# Substitutions in a nanobody designed against an RsuA/RluA-like pseudouridine synthase

Target sequence: MDKAAGLLTIATPKKEKYTLSSLLNAYPAHRLDREASGLILFARTKKLRQILMEEFRCRRVKKRYIAFVQGALDQKNGTIARDVKDNPYEPAKPAVTKYRVIEARNGFSVLEVVPVSGRTNQIRIHFSQLGHPLVGERRFAFARDFKIKFRRVALHAADLGFMHPLTGKTISFHSELPADMQEFLKNHS

Starting nanobody (VHH): QVQLVESGGGLVQPGGSLRLSCVDSRSIIRLYDSNWYRQAPGKERELVAALISDIIIKYADSVKGRFTISRDNAKNTVYLQMRDLKPEDTAVYYCNLYDLETESSTPWGQGTQVTVSS

The two are predicted to dock like this:
């Protein structure tokens, strides 16, 4: 965990942000999908949390995910620019996800994923819309349609980077691929 | 505005070694691809080495086994270690960073001259 300038980061495969907030006595500055692993940034004060939330809202925080998706993609690099519904009762909103194939494996691909926008479940929805859902996807794709299985979505928030809004210094955080995704790679070629 | 400063070039005999550095105090280099290019007199600029997403390393065929790209994320510094230098490696060497999010690269700096001669 990095303690710079009133910040706290946690890398977790399954913990709810509200559970972590209670345990840490700190305030989450953004959301991570429940089934995803990786970095969640916390602020030690409510004031700092509001400042950081503005950084996320204004897209001044750079984010990088590692994802495993079903199948082989047609293009090594790609952009998914399709509207996403946060709520089935509201209109879909613009969303952009950029990706690059890091490695093609037998039956799945390892990707770097950069969400340019921050819609709820955006990465999961976009890759399902592309016809290459995340490995382990059960909500936005039918699991029975795909041979490669995983206990959760194979999605990891690996890096966050930004200029600290109060100190002006550049700050980055990194989370290595968690054990379950590493074991998956070892067991699938 | 991102400002890149290349350094570490010089005059060296064939078979010698140099380590080039590229520093950017404003970037978070871990979140970018890091690239080294070179340009010999009268030739087009060519990619020499790339560190992509901290995972994939690519080299031009002419330098494989002799050059190593690396970086120090804490210092925001990209390195190119050059060994077994040959006269054909004589060029101005440039670095840049590529951002997948914006699909753009940093502008070219002044570069650093590498001269390999007896």
């Amino acid at each position: 965990m990095d303690k710079a300038a009133g910040l706290l980061t946690i890398a977790t495969p399954k913990k709810e942000k509200y559970t972590l907030s209670s345990l840490l006595n700190a305030y989450p500055a953004h959301r991570l999908d429940r089934e995803a692993s990786g970095l969640i940034l916390f602020a030690r004060t409510k004031k700092l949390r509001q400042i950081l939330m503005e950084e996320f809202r204004c897209r001044r925080v750079k984010k990088r995910y590692i994802a495993f998706v079903q199948g082989a993609l047609d293009q090594k690099n790609g952009t998914i620019a399709r509207d996403v519904k946060d709520n089935p009762y509201e209109p879909a909103k613009p969303a952009v996800t950029k990706y690059r194939v890091i490695e093609a494996r037998n039956g799945f691909s390892v990707l770097e994923v950069v969400p340019v926008s921050g819609r709820t479940n955006q990465i999961r929805i976009h890759f399902s819309q592309l016809g290459h859902p995340l490995v382990g996807e059960r909500r936005f794709a039918f699991a029975r349609d795909f041979k490669i299985k995983f206990r959760r979505v194979a999605l990891h928030a690996a890096d966050l980077g930004f200029m600290h809004p109060l100190t002006g210094k550049t700050i980055s955080f990194h989370s290595e691929l968690p054990a379950d995704m590493q074991e998956f790679l070892k067991n699938h070629s | 505005q991102v400002q890149l400063v290349e350094s570490g070039g010089g005059l060296v005999q064939p078979g010698g070694s140099l380590r080039l550095s590229c520093v950017d105090s404003r970037s978070i280099i871990r979140l970018y691809d890091s690239n080294w290019y070179r340009q010999a007199p009268g030739k087009e600029r060519e990619l020499v080495a790339a560190l992509i997403s901290d995972i994939i390393i690519k080299y031009a065929d002419s330098v494989k086994g002799r050059f190593t790209i690396s970086r120090d994320n804490a210092k925001n510094t990209v390195y190119l270690q050059m060994r077994d230098l040959k006269p054909e490696d004589t060029a101005v060497y440039y670095c840049n960073l590529y951002d997948l999010e914006t699909e753009s690269s940093t502008p070219w700096g002044q570069g650093t001259q590498v001269t390999v001669s007896s």

The target was a pseudouridine synthase RsuA/RluA-like domain-containing protein from unclassified Candidatus Omnitrophota. The site lay mainly on β-strands and mixed basic (K62, R64, K98, R100), acidic (E112, D159) and hydrophobic (I102, V114) residues. All three of the binder's CDR loops contacted it. Numbering is sequential along each chain rather than by an antibody scheme. All structures, and every gain, loss or neutral effect, were computed rather than measured.

## 1. T102Y

T102Y reduced predicted target engagement relative to the starting design, which remained the parent. In CDR3, threonine had only grazed target K98, and tyrosine merely brushed R59, K62 and K98. Binder I28 gained packing against target S172, but binder E103 lost its hydrogen bond to target T79, suggesting that the bulky ring disturbed its neighbor.

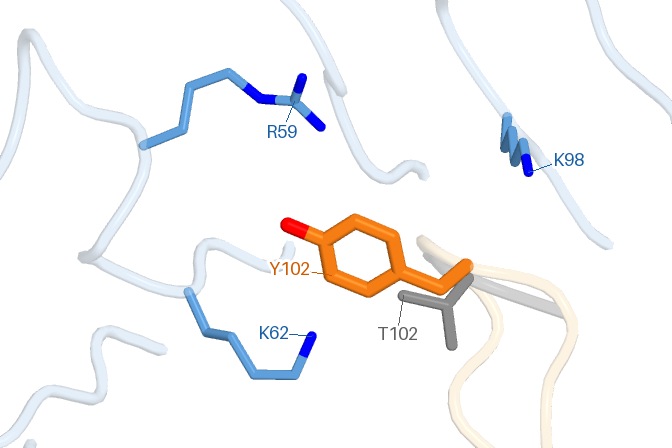
T102Y beside target R59, K62 and K98, with the old side chain gray, the new one orange and target residues blue. Here and below, any dashes link polar atoms that lie close in one sampled model; a bond that most other predictions lack is treated as absent in the text.

## 2. Y98S

With Y98S, the binder was predicted to hold the target far less firmly. This CDR3 tyrosine had made only marginal contact with target R100, yet the mutant could not be placed reliably. The ring may therefore have supported the loop's shape.

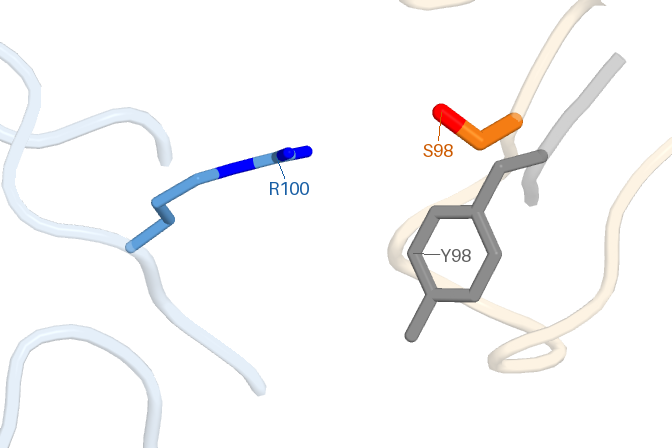
Y98S near target R100.

## 3. E101W

As for E101W, the mutant ended up binding worse in the model. The CDR3 glutamate had formed a salt bridge with target K62, a backbone hydrogen bond to K98 and packing against V114. Tryptophan gave no dependable binding orientation, plausibly because it removed the charge pair while adding bulk.

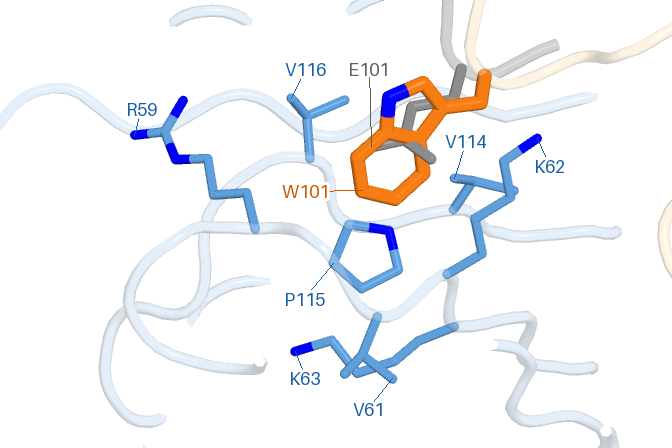
E101W among target residues including K62, V114 and V116.

## 4. Y98W

With Y98W, the modelled complex seemed about as tightly bound, and the parent was retained. Tryptophan skimmed target R100, as tyrosine had, and also N77. Binder R30 gained packing against target D159, while binder E103 lost its hydrogen bond to target T79. Another aromatic ring apparently could fill the tyrosine's role.

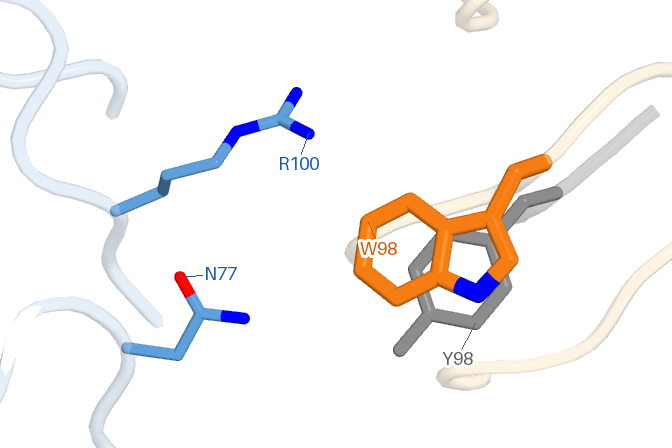
Y98W near target N77 and R100.

## 5. Y98R

Once Y98R was introduced, the predicted interaction weakened sharply. The tyrosine's light contact with target R100 gave way to a complex that could not be modelled with confidence. Like serine, arginine lacks an aromatic ring, and its positive charge near R100 may have added a penalty.

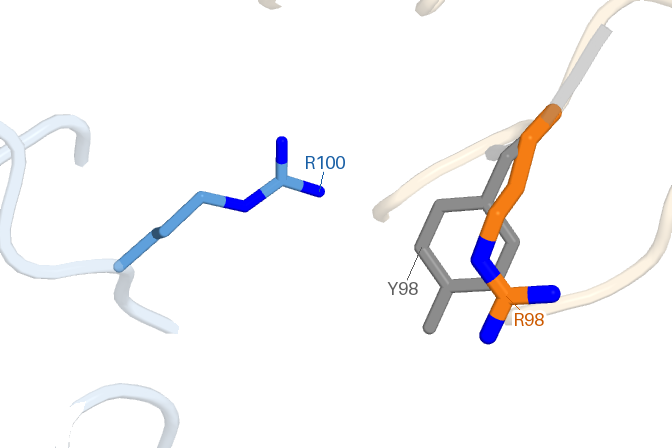
Y98R near target R100.

## 6. R30N/I57L

R30N/I57L improved predicted engagement, and this mutant became the parent. In CDR1, arginine had formed a salt bridge with target D159 and had hydrogen-bonded and packed with H174. Asparagine instead hydrogen-bonded to D159, S172 and the F173 backbone, and made a backbone hydrogen bond to R64. Neither residue at CDR2 position 57 contacted the target consistently.

The binder also shifted. Its L31 gained packing against target L160, and target R64 exchanged hydrogen bonds with binder S53 for a backbone hydrogen bond with Y32 and a salt bridge with D33. S53 also lost its bond to target E112. The short amide probably let CDR1 settle against the strands, although neither substitution was tested alone.

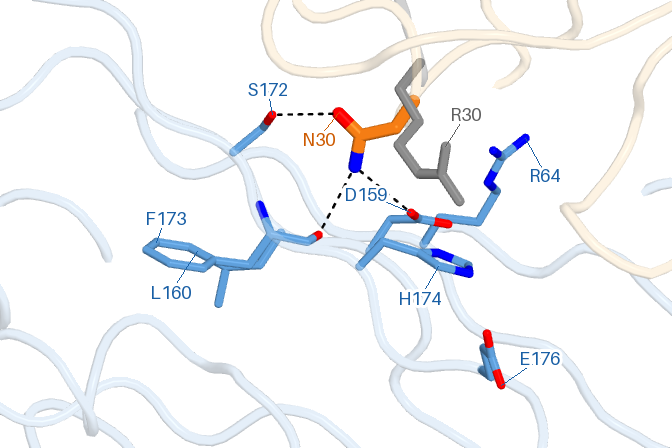
R30N among target residues including R64, D159, S172, F173 and H174.

## 7. Y32W/Y98K

With Y32W/Y98K, the binder's computed hold on the target was much weaker. In CDR1, Y32 had packed against target K62 and made a backbone hydrogen bond to R64, while binder Y98 had grazed target N77 and R100. No reliable arrangement emerged for the mutant. Losing the ring at position 98 fitted the earlier results, but the separate effects were unresolved.

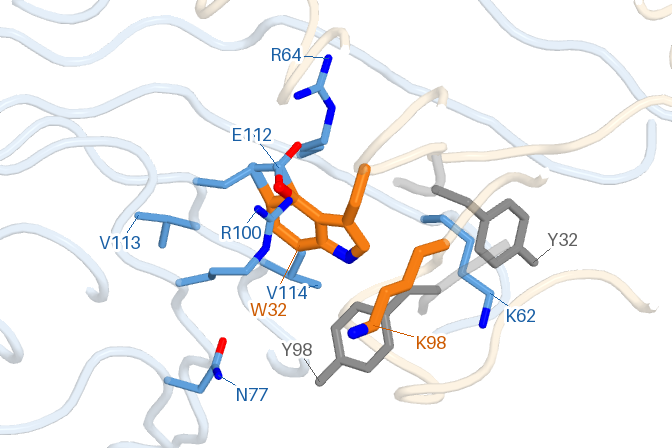
Y32W/Y98K with target residues including K62, R64, N77 and R100.

## 8. I56V

The I56V mutant ended up binding better in the prediction and was carried forward. The CDR2 isoleucine had rested against target I102, whereas the smaller valine had no persistent target contact. The contacts did not explain the gain.

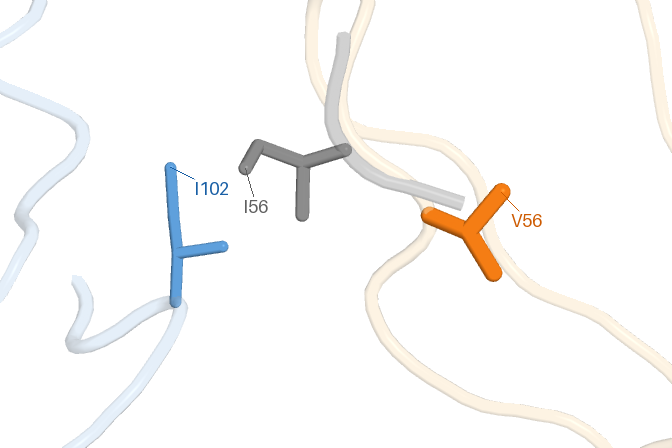
I56V near target I102.

## 9. Y32E

With Y32E, the modelled complex seemed far more loosely bound. Tyrosine had lain against target K62 and made a backbone hydrogen bond to R64, but glutamate left the binder's placement uncertain. Although an acid might appear to suit these basic neighbors, it presumably could not replace the tyrosine's packing.

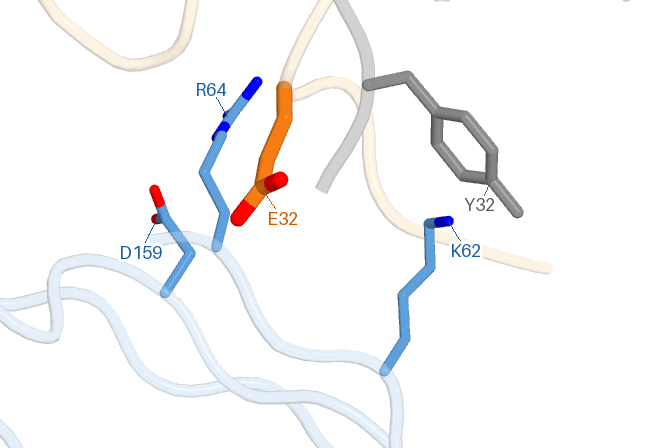
Y32E laid onto the parent's pose, with target K62, R64 and D159.

## 10. I28Q

Once I28Q was introduced, the predicted interaction strengthened, making this mutant the parent. The CDR1 glutamine kept isoleucine's packing against target T170 and S172 and added a hydrogen bond to the I171 backbone. Binder N30 gained packing against target H174, while binder I55 lost it against target I66. The amide probably helped by satisfying an exposed backbone group on the strand.

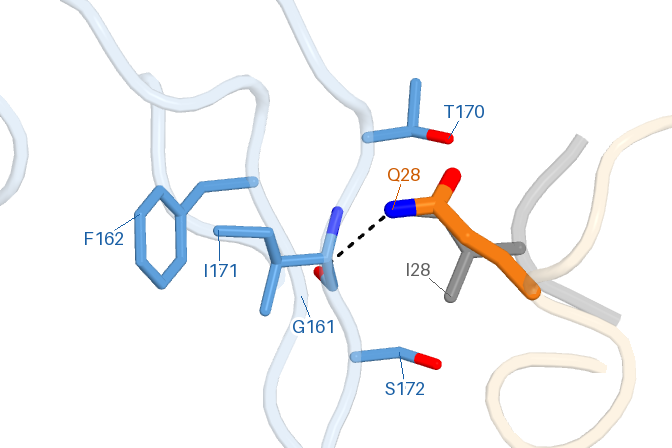
I28Q beside target residues including T170, I171 and S172.

## 11. N30D

N30D greatly reduced computed engagement relative to the parent. Aspartate preserved the contacts with target R64, S172 and H174 but lost the hydrogen bonds to D159 and the F173 backbone. Although similar in shape to asparagine, it lacks the side-chain hydrogen-bond donor and placed a negative charge beside D159, which together likely explained the decline.

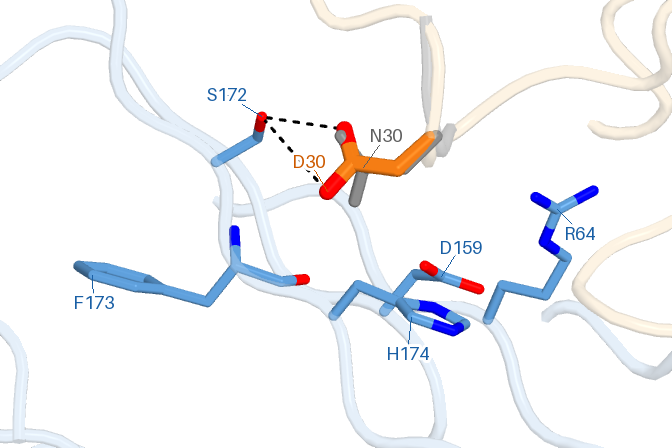
N30D with target R64, D159, S172, F173 and H174.

## 12. L31S/I55V

With L31S/I55V, the binder was expected to hold the target much less firmly. In CDR1, L31 had nestled against target K62, D159, L160, G161 and S172, while I55 in CDR2 had contacted target I102. The mutant had no well-defined bound position. Loss of leucine's broad packing was a plausible cause, but I55V could also have contributed.

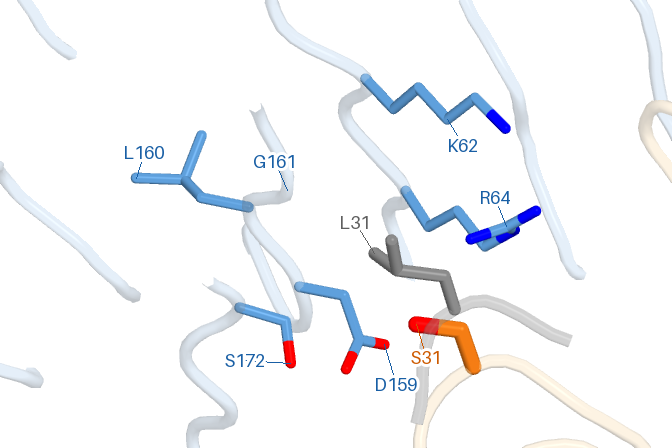
L31S among target residues including K62, D159, L160, G161 and S172.

## 13. L31P

As for L31P, predicted binding ended up far worse. Leucine had filled the patch around target L160 and G161, and with proline no trustworthy complex was obtained. Proline has less reach and restricts the backbone, so it may have both removed packing and distorted CDR1.

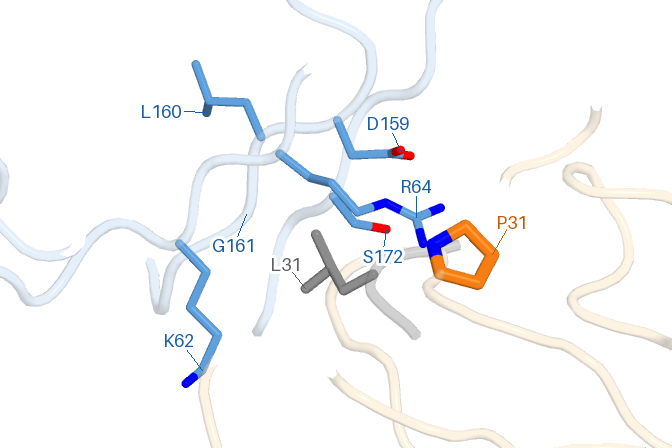
L31P among target residues including K62, D159, L160, G161 and S172.

## 14. L57R

With L57R, the computed complex seemed more loosely bound. In the current parent, leucine packed against target I102, whereas arginine found no stable partner. Binder I55 gained packing against target I66 and L177, and binder V56 against target I102, but binder I52 lost its packing against target R100. A charged side chain appeared less suited to this nonpolar spot.

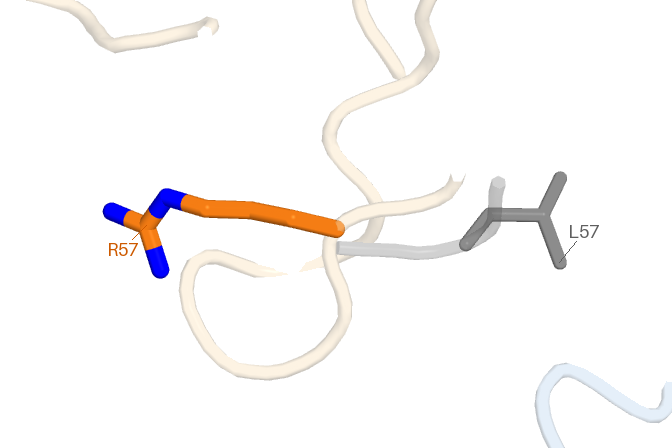
L57R with the parent laid onto the new pose and no target residue close enough to draw.

## 15. D33E

Once D33E was introduced, the modelled interaction weakened. The CDR1 aspartate had formed salt bridges with target R64 and R100, despite lying near E112. Glutamate avoided that like charge but kept only the R100 bridge. Binder S53 gained a hydrogen bond to target D159 and binder I55 packed against target I66, while binder I52 lost its packing against target R100. The longer side chain probably fitted less well between the arginines.

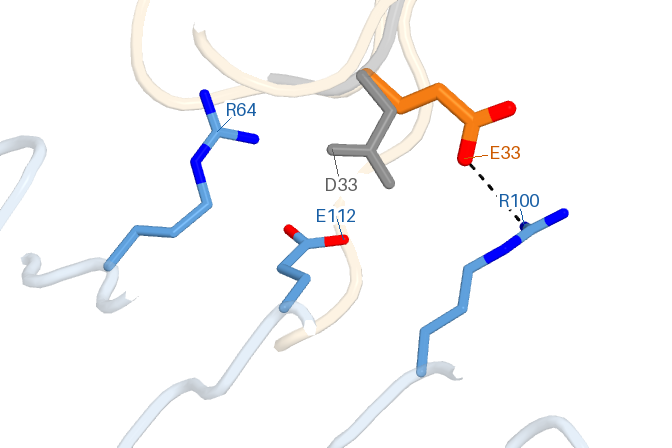
D33E with target R64, R100 and E112.

## Final design and site preferences

The best design carried I28Q/R30N/I56V/I57L. It was predicted to bind far better than the starting nanobody, with a confidently modelled interface.

Final sequence: QVQLVESGGGLVQPGGSLRLSCVDSRSQINLYDSNWYRQAPGKERELVAALISDIVLKYADSVKGRFTISRDNAKNTVYLQMRDLKPEDTAVYYCNLYDLETESSTPWGQGTQVTVSS

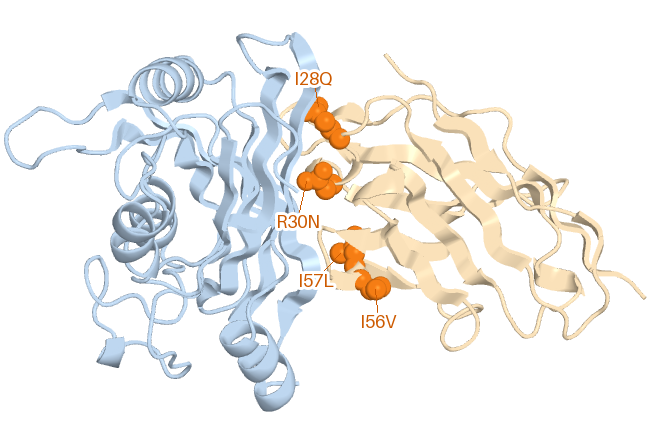
The final complex, with the target pale blue, the binder pale orange and the substituted side chains as orange spheres.

The predictions favored a binder whose CDR1 combined hydrogen bonding with close packing. This meant neutral amides at positions 28 and 30 along the target's T170–H174 strand, leucine at 31 against target L160 and G161, tyrosine at 32 against target K62, and a short acid at 33 between target R64 and R100. In CDR2, aliphatic residues at 52, 55 and 57 covered target I102, and valine was preferred to isoleucine at 56. In CDR3, acidic D99, E101 and E103 paired with target K62 or K98, binder L100 supplied packing, and position 98 appeared to need an aromatic ring despite little contact.

The predictions disfavored acids at binder positions 30 and 32, proline at 31, a longer acid at 33, arginine at 57, small or basic residues at 98, and bulky aromatics at 101 and 102.